# A nanobody against a PemK/MazF family toxin

The target is a type II toxin-antitoxin system PemK/MazF family toxin from Bacteroidota.

Target sequence: MVINQYDVALVSSEPTAGGDVRPPRPCVIISPNEMNRQVDTLVVAPMTVTSKSYPSRVPVRSNGHTGWVVLDQIRTVDRQQVSQVLGRLSQDETDEIKQVIKELFVD

Starting nanobody, numbered sequentially along the chain: QVQLQESGGGLVQPGGSLRLSCAASGSISSLNMVGWYRQPPGKQREWVATILSDGTLYYADSVKGRFAISRDNAKNTVYLQMNDLKPEDTAVYYCNALKGMSYSWGQGTQVTVSS

Here is the predicted structure of the unmutated complex.
């Protein structure tokens, strides 16, 4: 399965203590393609349907639905947690994500 | 856009059973996930059960052993069989589906468990 930066992928939840098994959820692939091709881990940001407008969150639209990329919850996952690539974000959405990442982590 | 319509709700006594249906406007085999959620009176919507495109099933702890999610691809319908119903199962039940990056929601069906 080919996984590219700014793909939206369906990502399994990690098991938690207590055995609470939840369905997978959509995440945006943040890690660069050089990393995505060479290592077993990916860096992702989860997507959610509802959110307050925080500087760390980017609104996205898909088929008339508004969602949010939650960059304050960026994390690593194992490549094997990705079951499907669901689609790709638009250029405008990826440009906004890059700007927010720069503001949060780089300055 | 996938359109979803729930049906099968109603009034039932404790210990009773109901089967909810979620009919999709397109092929359910193209959906990545279909799930059931419920909103009890005065509370936030909570997740109940999910079926993935590969048939994998997930259930909330509160309904395990009592509820069963299933699908019929020929009828483009997902079901929620609810057995041993309790007053705390009273809620509006919604189905939703993920197709690609988009979620779609039904309008809901009322389930009331009361003596």
């Amino acid at each position: 399965m080919v996984i590219n930066q700014y793909d939206v992928a369906l990502v399994s939840s990690e098991p938690t203590a207590g055995g609470d098994v939840r369905p997978p959820r959509p995440c945006v692939i943040i890690s660069p393609n050089e990393m995505n091709r060479q290592v077993d881990t990916l860096v992702v940001a989860p997507m959610t349907v509802t959110s307050k407008s925080y500087p760390s969150r980017v609104p996205v639209r898909s088929n008339g639905h508004t969602g949010w990329v939650v960059l304050d919850q960026i994390r690593t996952v194992d490549r094997q947690q990705v079951s499907q690539v669901l689609g790709r974000l638009s250029q405008d959405e990826t440009d906004e994500i890059k700007q927010v990442i720069k503001e949060l982590f780089v300055d | 856009q996938v359109q979803l319509q729930e049906s099968g709700g109603g009034l039932v006594q404790p210990g009773g059973s109901l089967r909810l249906s979620c009919a999709a406007s397109g092929s359910i085999s193209s959906l990545n996930m279909v799930g059931w959620y419920r909103q009890p009176p005065g509370k936030q919507r909570e997740w109940v059960a999910t079926i993935l495109s590969d048939g994998t099933l997930y259930y909330a702890d509160s309904v395990k052993g009592r509820f069963a999610i299933s699908r019929d691809n020929a009828k483009n319908t997902v079901y929620l069989q609810m057995n041993d119903l309790k007053p705390e199962d009273t809620a509006v039940y919604y189905c939703n589906a993920l197709k690609g990056m988009s979620y779609s929601w039904g309008q809901g069906t009322q389930v009331t468990v009361s003596s």

All structures and effects described here are a model's predictions, and none has been verified by experiment.

## CDR2 and CDR3 at the interface

In round 1, Y58L+S102H appears to leave binding essentially unchanged. In CDR2, Y58 lies against the target's V21 to P24 loop, which the smaller leucine only grazes. In CDR3, residue 102 trades a hydrogen bond to target N63 for one to H65. Smaller gains and losses occur elsewhere, so opposing effects may cancel. The starting design remains the current lead.

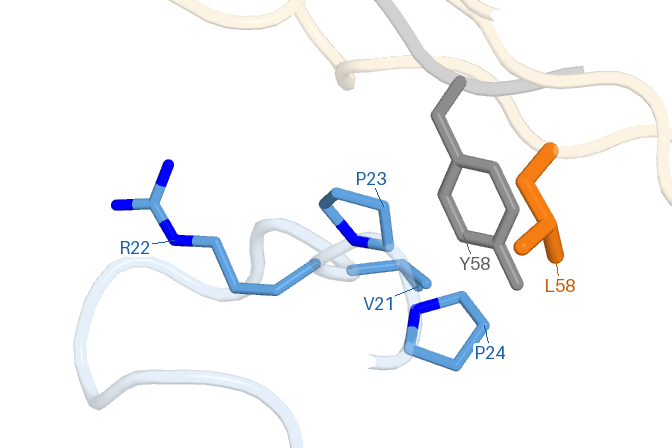
Y58L beside target V21, R22, P23 and P24, with the old side chain gray, the new one orange and target residues blue. Dashes in these pictures mark polar contacts in a single prediction; some don't hold up in repeat predictions, and the text doesn't count them.

In round 2, the binder bearing L98N is predicted to engage the target far less tightly than the current lead. L98, in CDR3, rests on target P26 and L86. Polar asparagine probably suits this nonpolar surface poorly, but the model cannot place the variant with confidence, so its contacts are unknown. L98 stays.

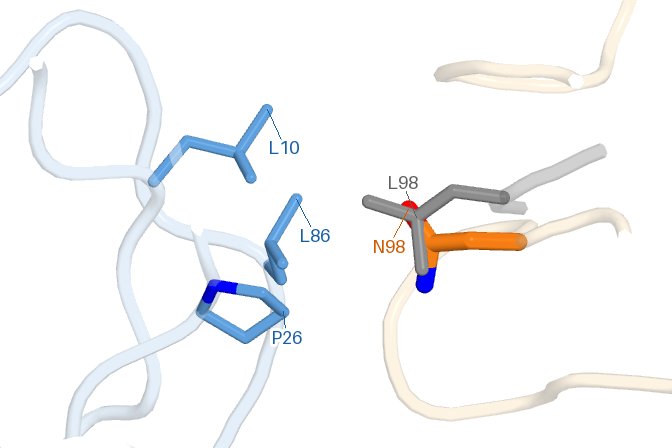
L98N with target L10, P26 and L86.

In round 3, the M101Y+S102H variant's affinity probably rises above that of the current lead. M101 touches target V8, L86, G87 and R88. Tyrosine gives up L86, adds M47, V60 and L89, and hydrogen-bonds to E93 on a target helix. H102 leaves N63 to lie against S62, while the binder's M33 and S53 lose their contacts with target L10 and Q84. A broad ring with a polar tip plausibly suits the site around 101, though this round cannot separate the substitutions. Both are carried forward.

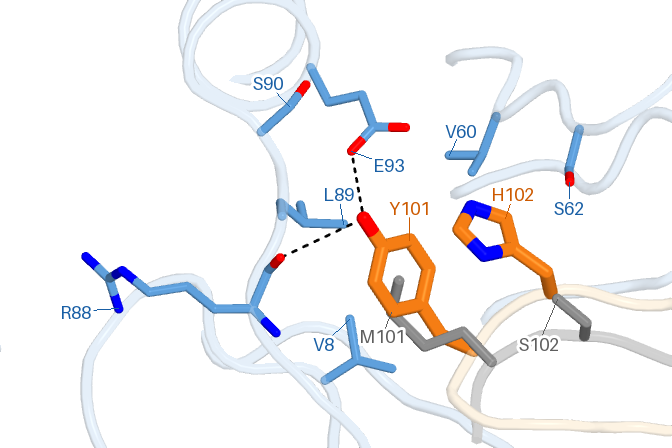
M101Y+S102H among target V8, V60, S62, R88, L89, S90 and E93.

## The surface around target P26 and L86

In round 4, the predicted affinity conferred by L98M+Y103M trails that of the current lead by a wide margin. L98 now touches only P26, and methionine keeps that contact while regaining L86. Further along CDR3, Y103 spans target P26 and V49, whereas M103 holds V49, loses P26 and forms a backbone hydrogen bond to S62. Losing the ring is a plausible cause, but either substitution could contribute. Neither is kept.

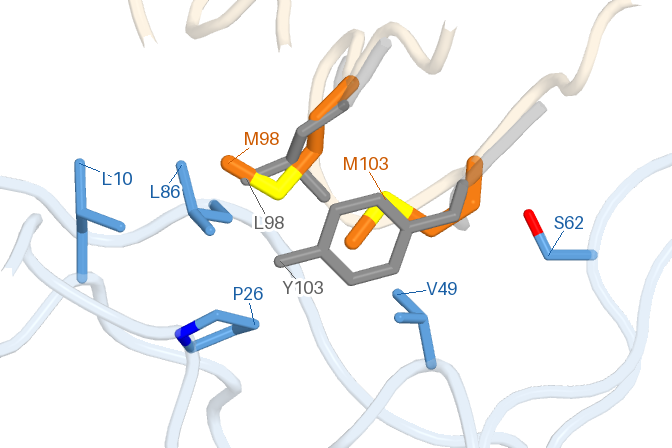
L98M+Y103M near target L10, P26, V49, S62 and L86.

In round 5, Y103F makes the modelled interaction stronger than that of the current lead. Both rings sit against target P26 and V49, so the contacts do not explain the gain. Tyrosine's hydroxyl has no evident hydrogen-bond partner on the target, and removing it may spare the cost of taking a polar group out of water. F103 joins the current lead.

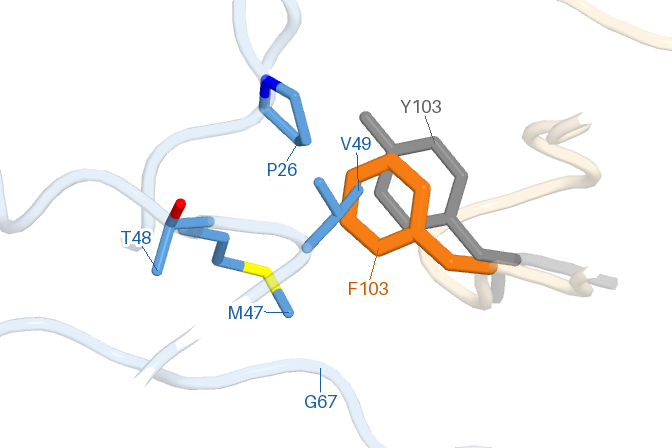
Y103F beside target P26, M47, T48, V49 and G67.

In round 6, N32V appears to improve binding. In the starting design, this CDR1 asparagine hydrogen-bonds to target Q84, but in the current lead it only rests on L86. Valine keeps L86 and adds L10. A small hydrophobic side chain is probably a better match for these leucines than an amide with no polar partner. V32 is carried forward.

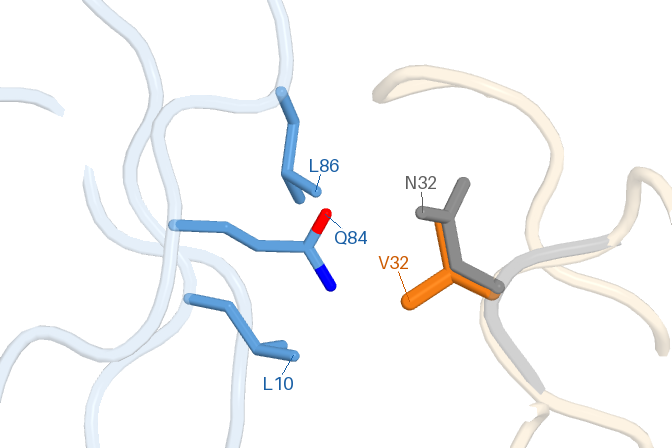
N32V near target L10, Q84 and L86.

In round 7, the binder bearing F103Y is expected to engage the target less tightly than the current lead. Restoring the hydroxyl again leaves the contacts with target P26 and V49 intact. The predicted preference from round 5 therefore holds with V32 present, even though the contacts do not reveal it. F103 stays.

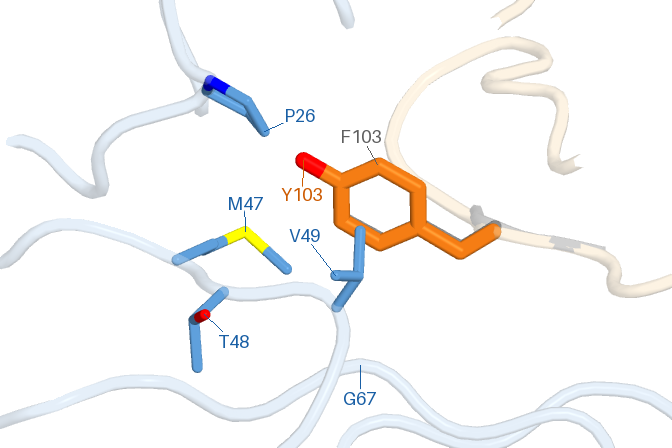
F103Y beside target P26, M47, T48, V49 and G67.

## The site between target V8 and E93

In round 8, the Y101L variant's affinity probably sinks far below that of the current lead. Leucine still touches target V8, G87 and R88, but it loses V60, L89 and the hydrogen bond to E93. Because only one residue changes, the loss can be assigned to position 101. Hydrophobicity alone seems insufficient here, as leucine lacks tyrosine's reach and hydroxyl. Y101 is retained.

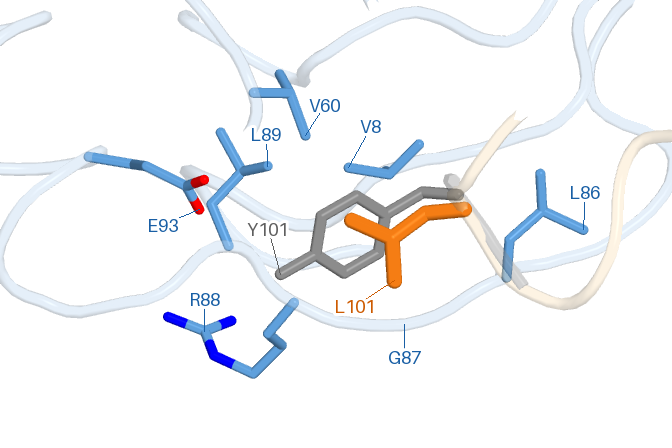
Y101L among target V8, V60, L86, G87, R88, L89 and E93.

In round 9, the computed affinity conferred by M33R+Y101L falls well short of the current lead's. In CDR1, M33 rests on target P24, and arginine instead hydrogen-bonds to that proline's backbone. L101 touches V8, L86 and G87, again missing V60, L89 and E93. Y101L is costly by itself, so we learn only that M33R does not rescue it. Both are dropped.

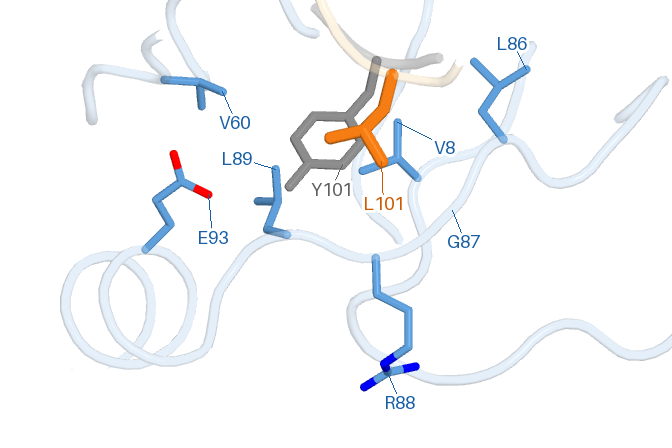
Y101L, from the M33R+Y101L variant, with target V8, V60, L86, G87, R88, L89 and E93.

## Around target P23, V49 and H65

In round 10, F103I makes the predicted interaction much weaker than that of the current lead. Isoleucine keeps target V49 but loses P26, and the binder's V32 slips off L10. New backbone hydrogen bonds, from I103 to target H65 and from binder D61 to target D20, do not compensate. A flat aromatic ring seems able to span P26 and V49 in a way that a shorter, branched side chain cannot. F103 remains.

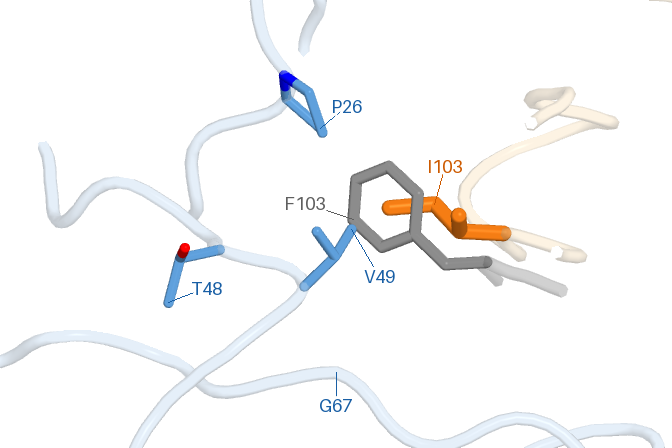
F103I near target P26, T48, V49 and G67.

In round 11, T50L+F103T appears to impair binding severely. In CDR2, residue 50 touches target P23 as either threonine or leucine. T103 keeps V49 and loses P26, just as methionine and isoleucine do. The binder's V32, M33 and W47 also lose contact with target L10, P24 and R22, respectively. The result fits a need for a ring at 103, although T50L may share the cost. The current lead stands.

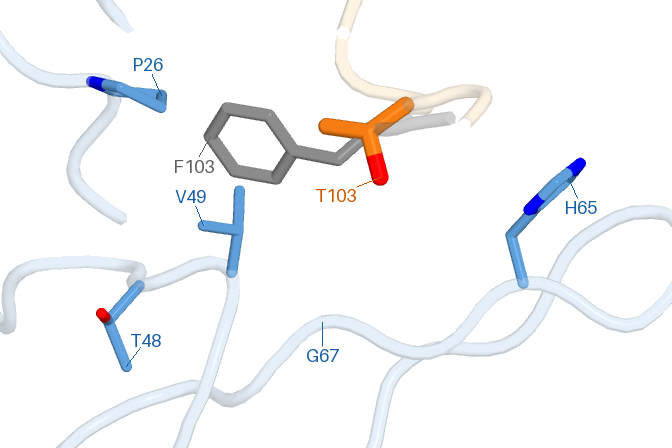
F103T, from the T50L+F103T variant, near target P26, T48, V49, H65 and G67.

In round 12, the binder bearing S104N is predicted to engage the target about as tightly as the current lead. Serine and asparagine at this CDR3 position both merely brush target H65. Exchanging small polar residues at the edge of the interface seems to matter little, and S104 is kept.

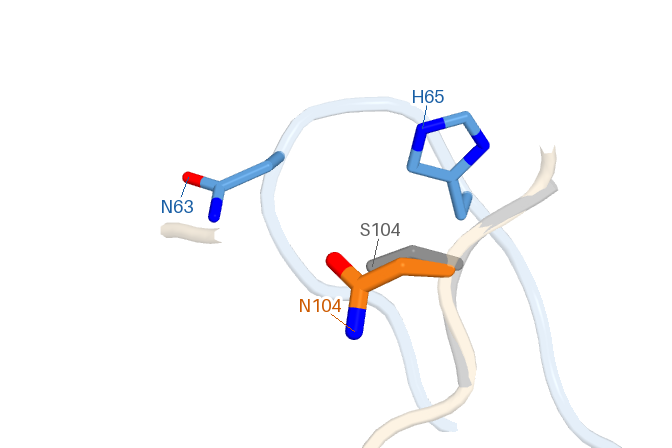
S104N near target N63 and H65.

In round 13, the T50Y variant's affinity probably drops below that of the current lead. Tyrosine touches target P23, as threonine does, and gains no new partner. The contacts do not explain the loss, though the larger ring may be awkward to accommodate. T50 stays.

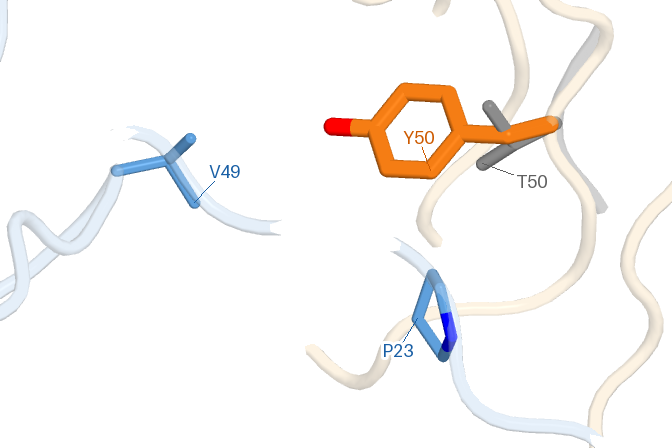
T50Y with target P23 and V49.

## CDR3 beside target L86 to L89

In round 14, the modelled affinity conferred by Y101K lags far behind that of the current lead. Lysine forms a salt bridge with target E93, hydrogen-bonds to the backbone of R88, and still touches V8 and R88. However, it loses V60, G87 and L89. Pairing with E93 apparently cannot replace the ring's broad packing, and a charged group may be costly to bury here. Y101 remains.

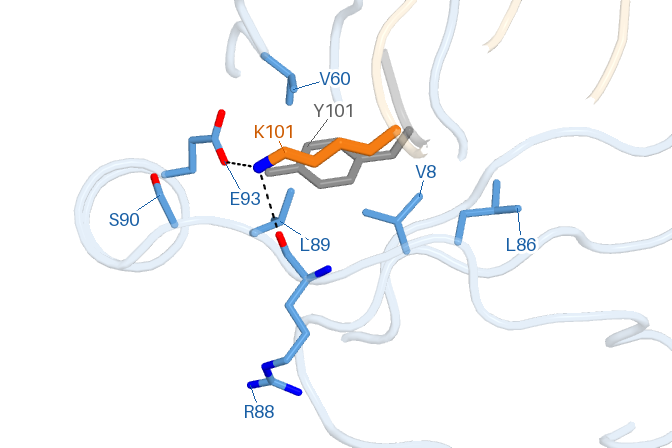
Y101K among target V8, V60, L86, R88, L89, S90 and E93.

In round 15, G100H makes the predicted interaction weaker than that of the current lead. Glycine and histidine both have only marginal contact with target L86, so the contacts offer no explanation. Glycine allows backbone angles that other residues resist, which may help CDR3 position the neighbouring Y101. G100 is kept.

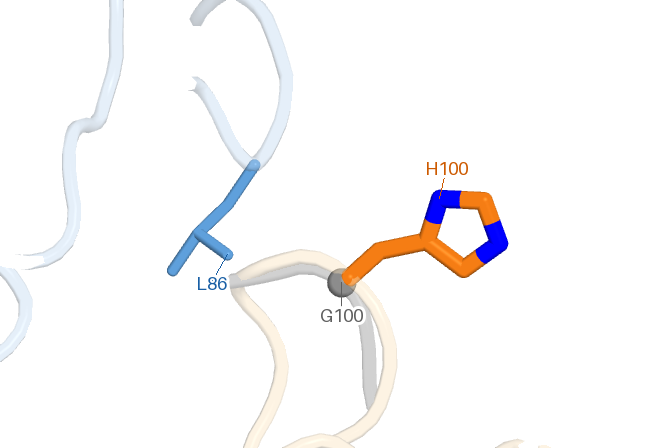
G100H beside target L86.

In round 16, T50L+Y101L appears to weaken binding greatly. L101 touches target V8, L86, G87 and R88, but again misses V60, L89 and E93. L50 keeps P23, while the binder's M33 and W47 lose target P24 and R22. Those same losses accompany T50L in round 11, hinting that it disturbs its neighbours, but Y101L alone could account for the outcome. Neither substitution is adopted.

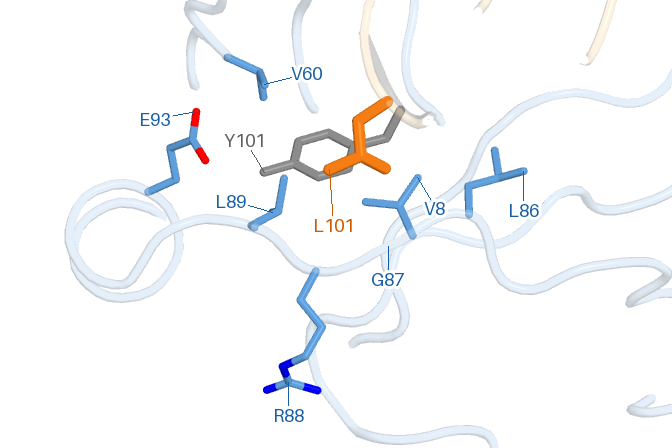
Y101L, from the T50L+Y101L variant, with target V8, V60, L86, G87, R88, L89 and E93.

## The complex as a whole

The best design is the lead established in round 6, carrying N32V+M101Y+S102H+Y103F. It is predicted to bind far better than the starting nanobody, and its interface is modelled with confidence.

Final sequence: QVQLQESGGGLVQPGGSLRLSCAASGSISSLVMVGWYRQPPGKQREWVATILSDGTLYYADSVKGRFAISRDNAKNTVYLQMNDLKPEDTAVYYCNALKGYHFSWGQGTQVTVSS

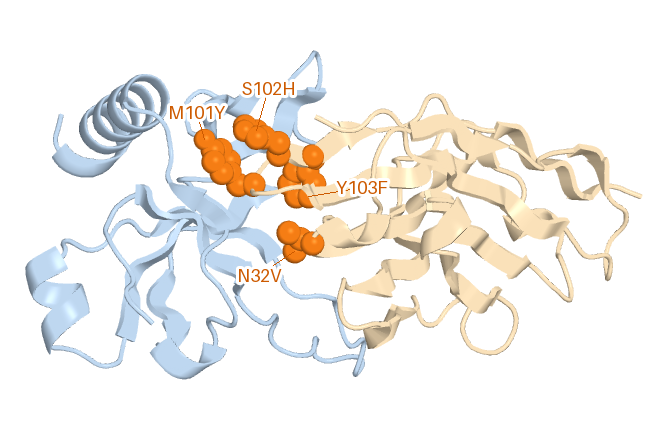
The whole final complex, with the target pale blue, the binder pale orange and side chains that differ from the start as orange spheres.

## What this target wants from a binder

The predictions favor an interface built on aromatic residues in CDR3. At binder position 101, they favor tyrosine, which covers target V8, V60 and G87 to L89 while hydrogen-bonding to E93. At 103, they favor phenylalanine across target P26 and V49, with tyrosine second. Nonpolar residues support these rings: leucine at 98 against P26, and valine at 32 against L10 and L86.

The binder's M33, W47, T50, L52 and Y58 cover the target's V21 to P24 loop, and none of the substitutions tried among them gives a design with better predicted binding. Position 104 accepts serine or asparagine, while the separate contribution of H102 remains unresolved.

The predictions argue against leucine or lysine at 101, non-aromatic residues at 103, asparagine at 98, tyrosine at 50 and histidine in place of G100. Above all, they favor preserving broad, well-fitted packing, since a new hydrogen bond or salt bridge does not make up for the loss of either CDR3 ring in any variant tried.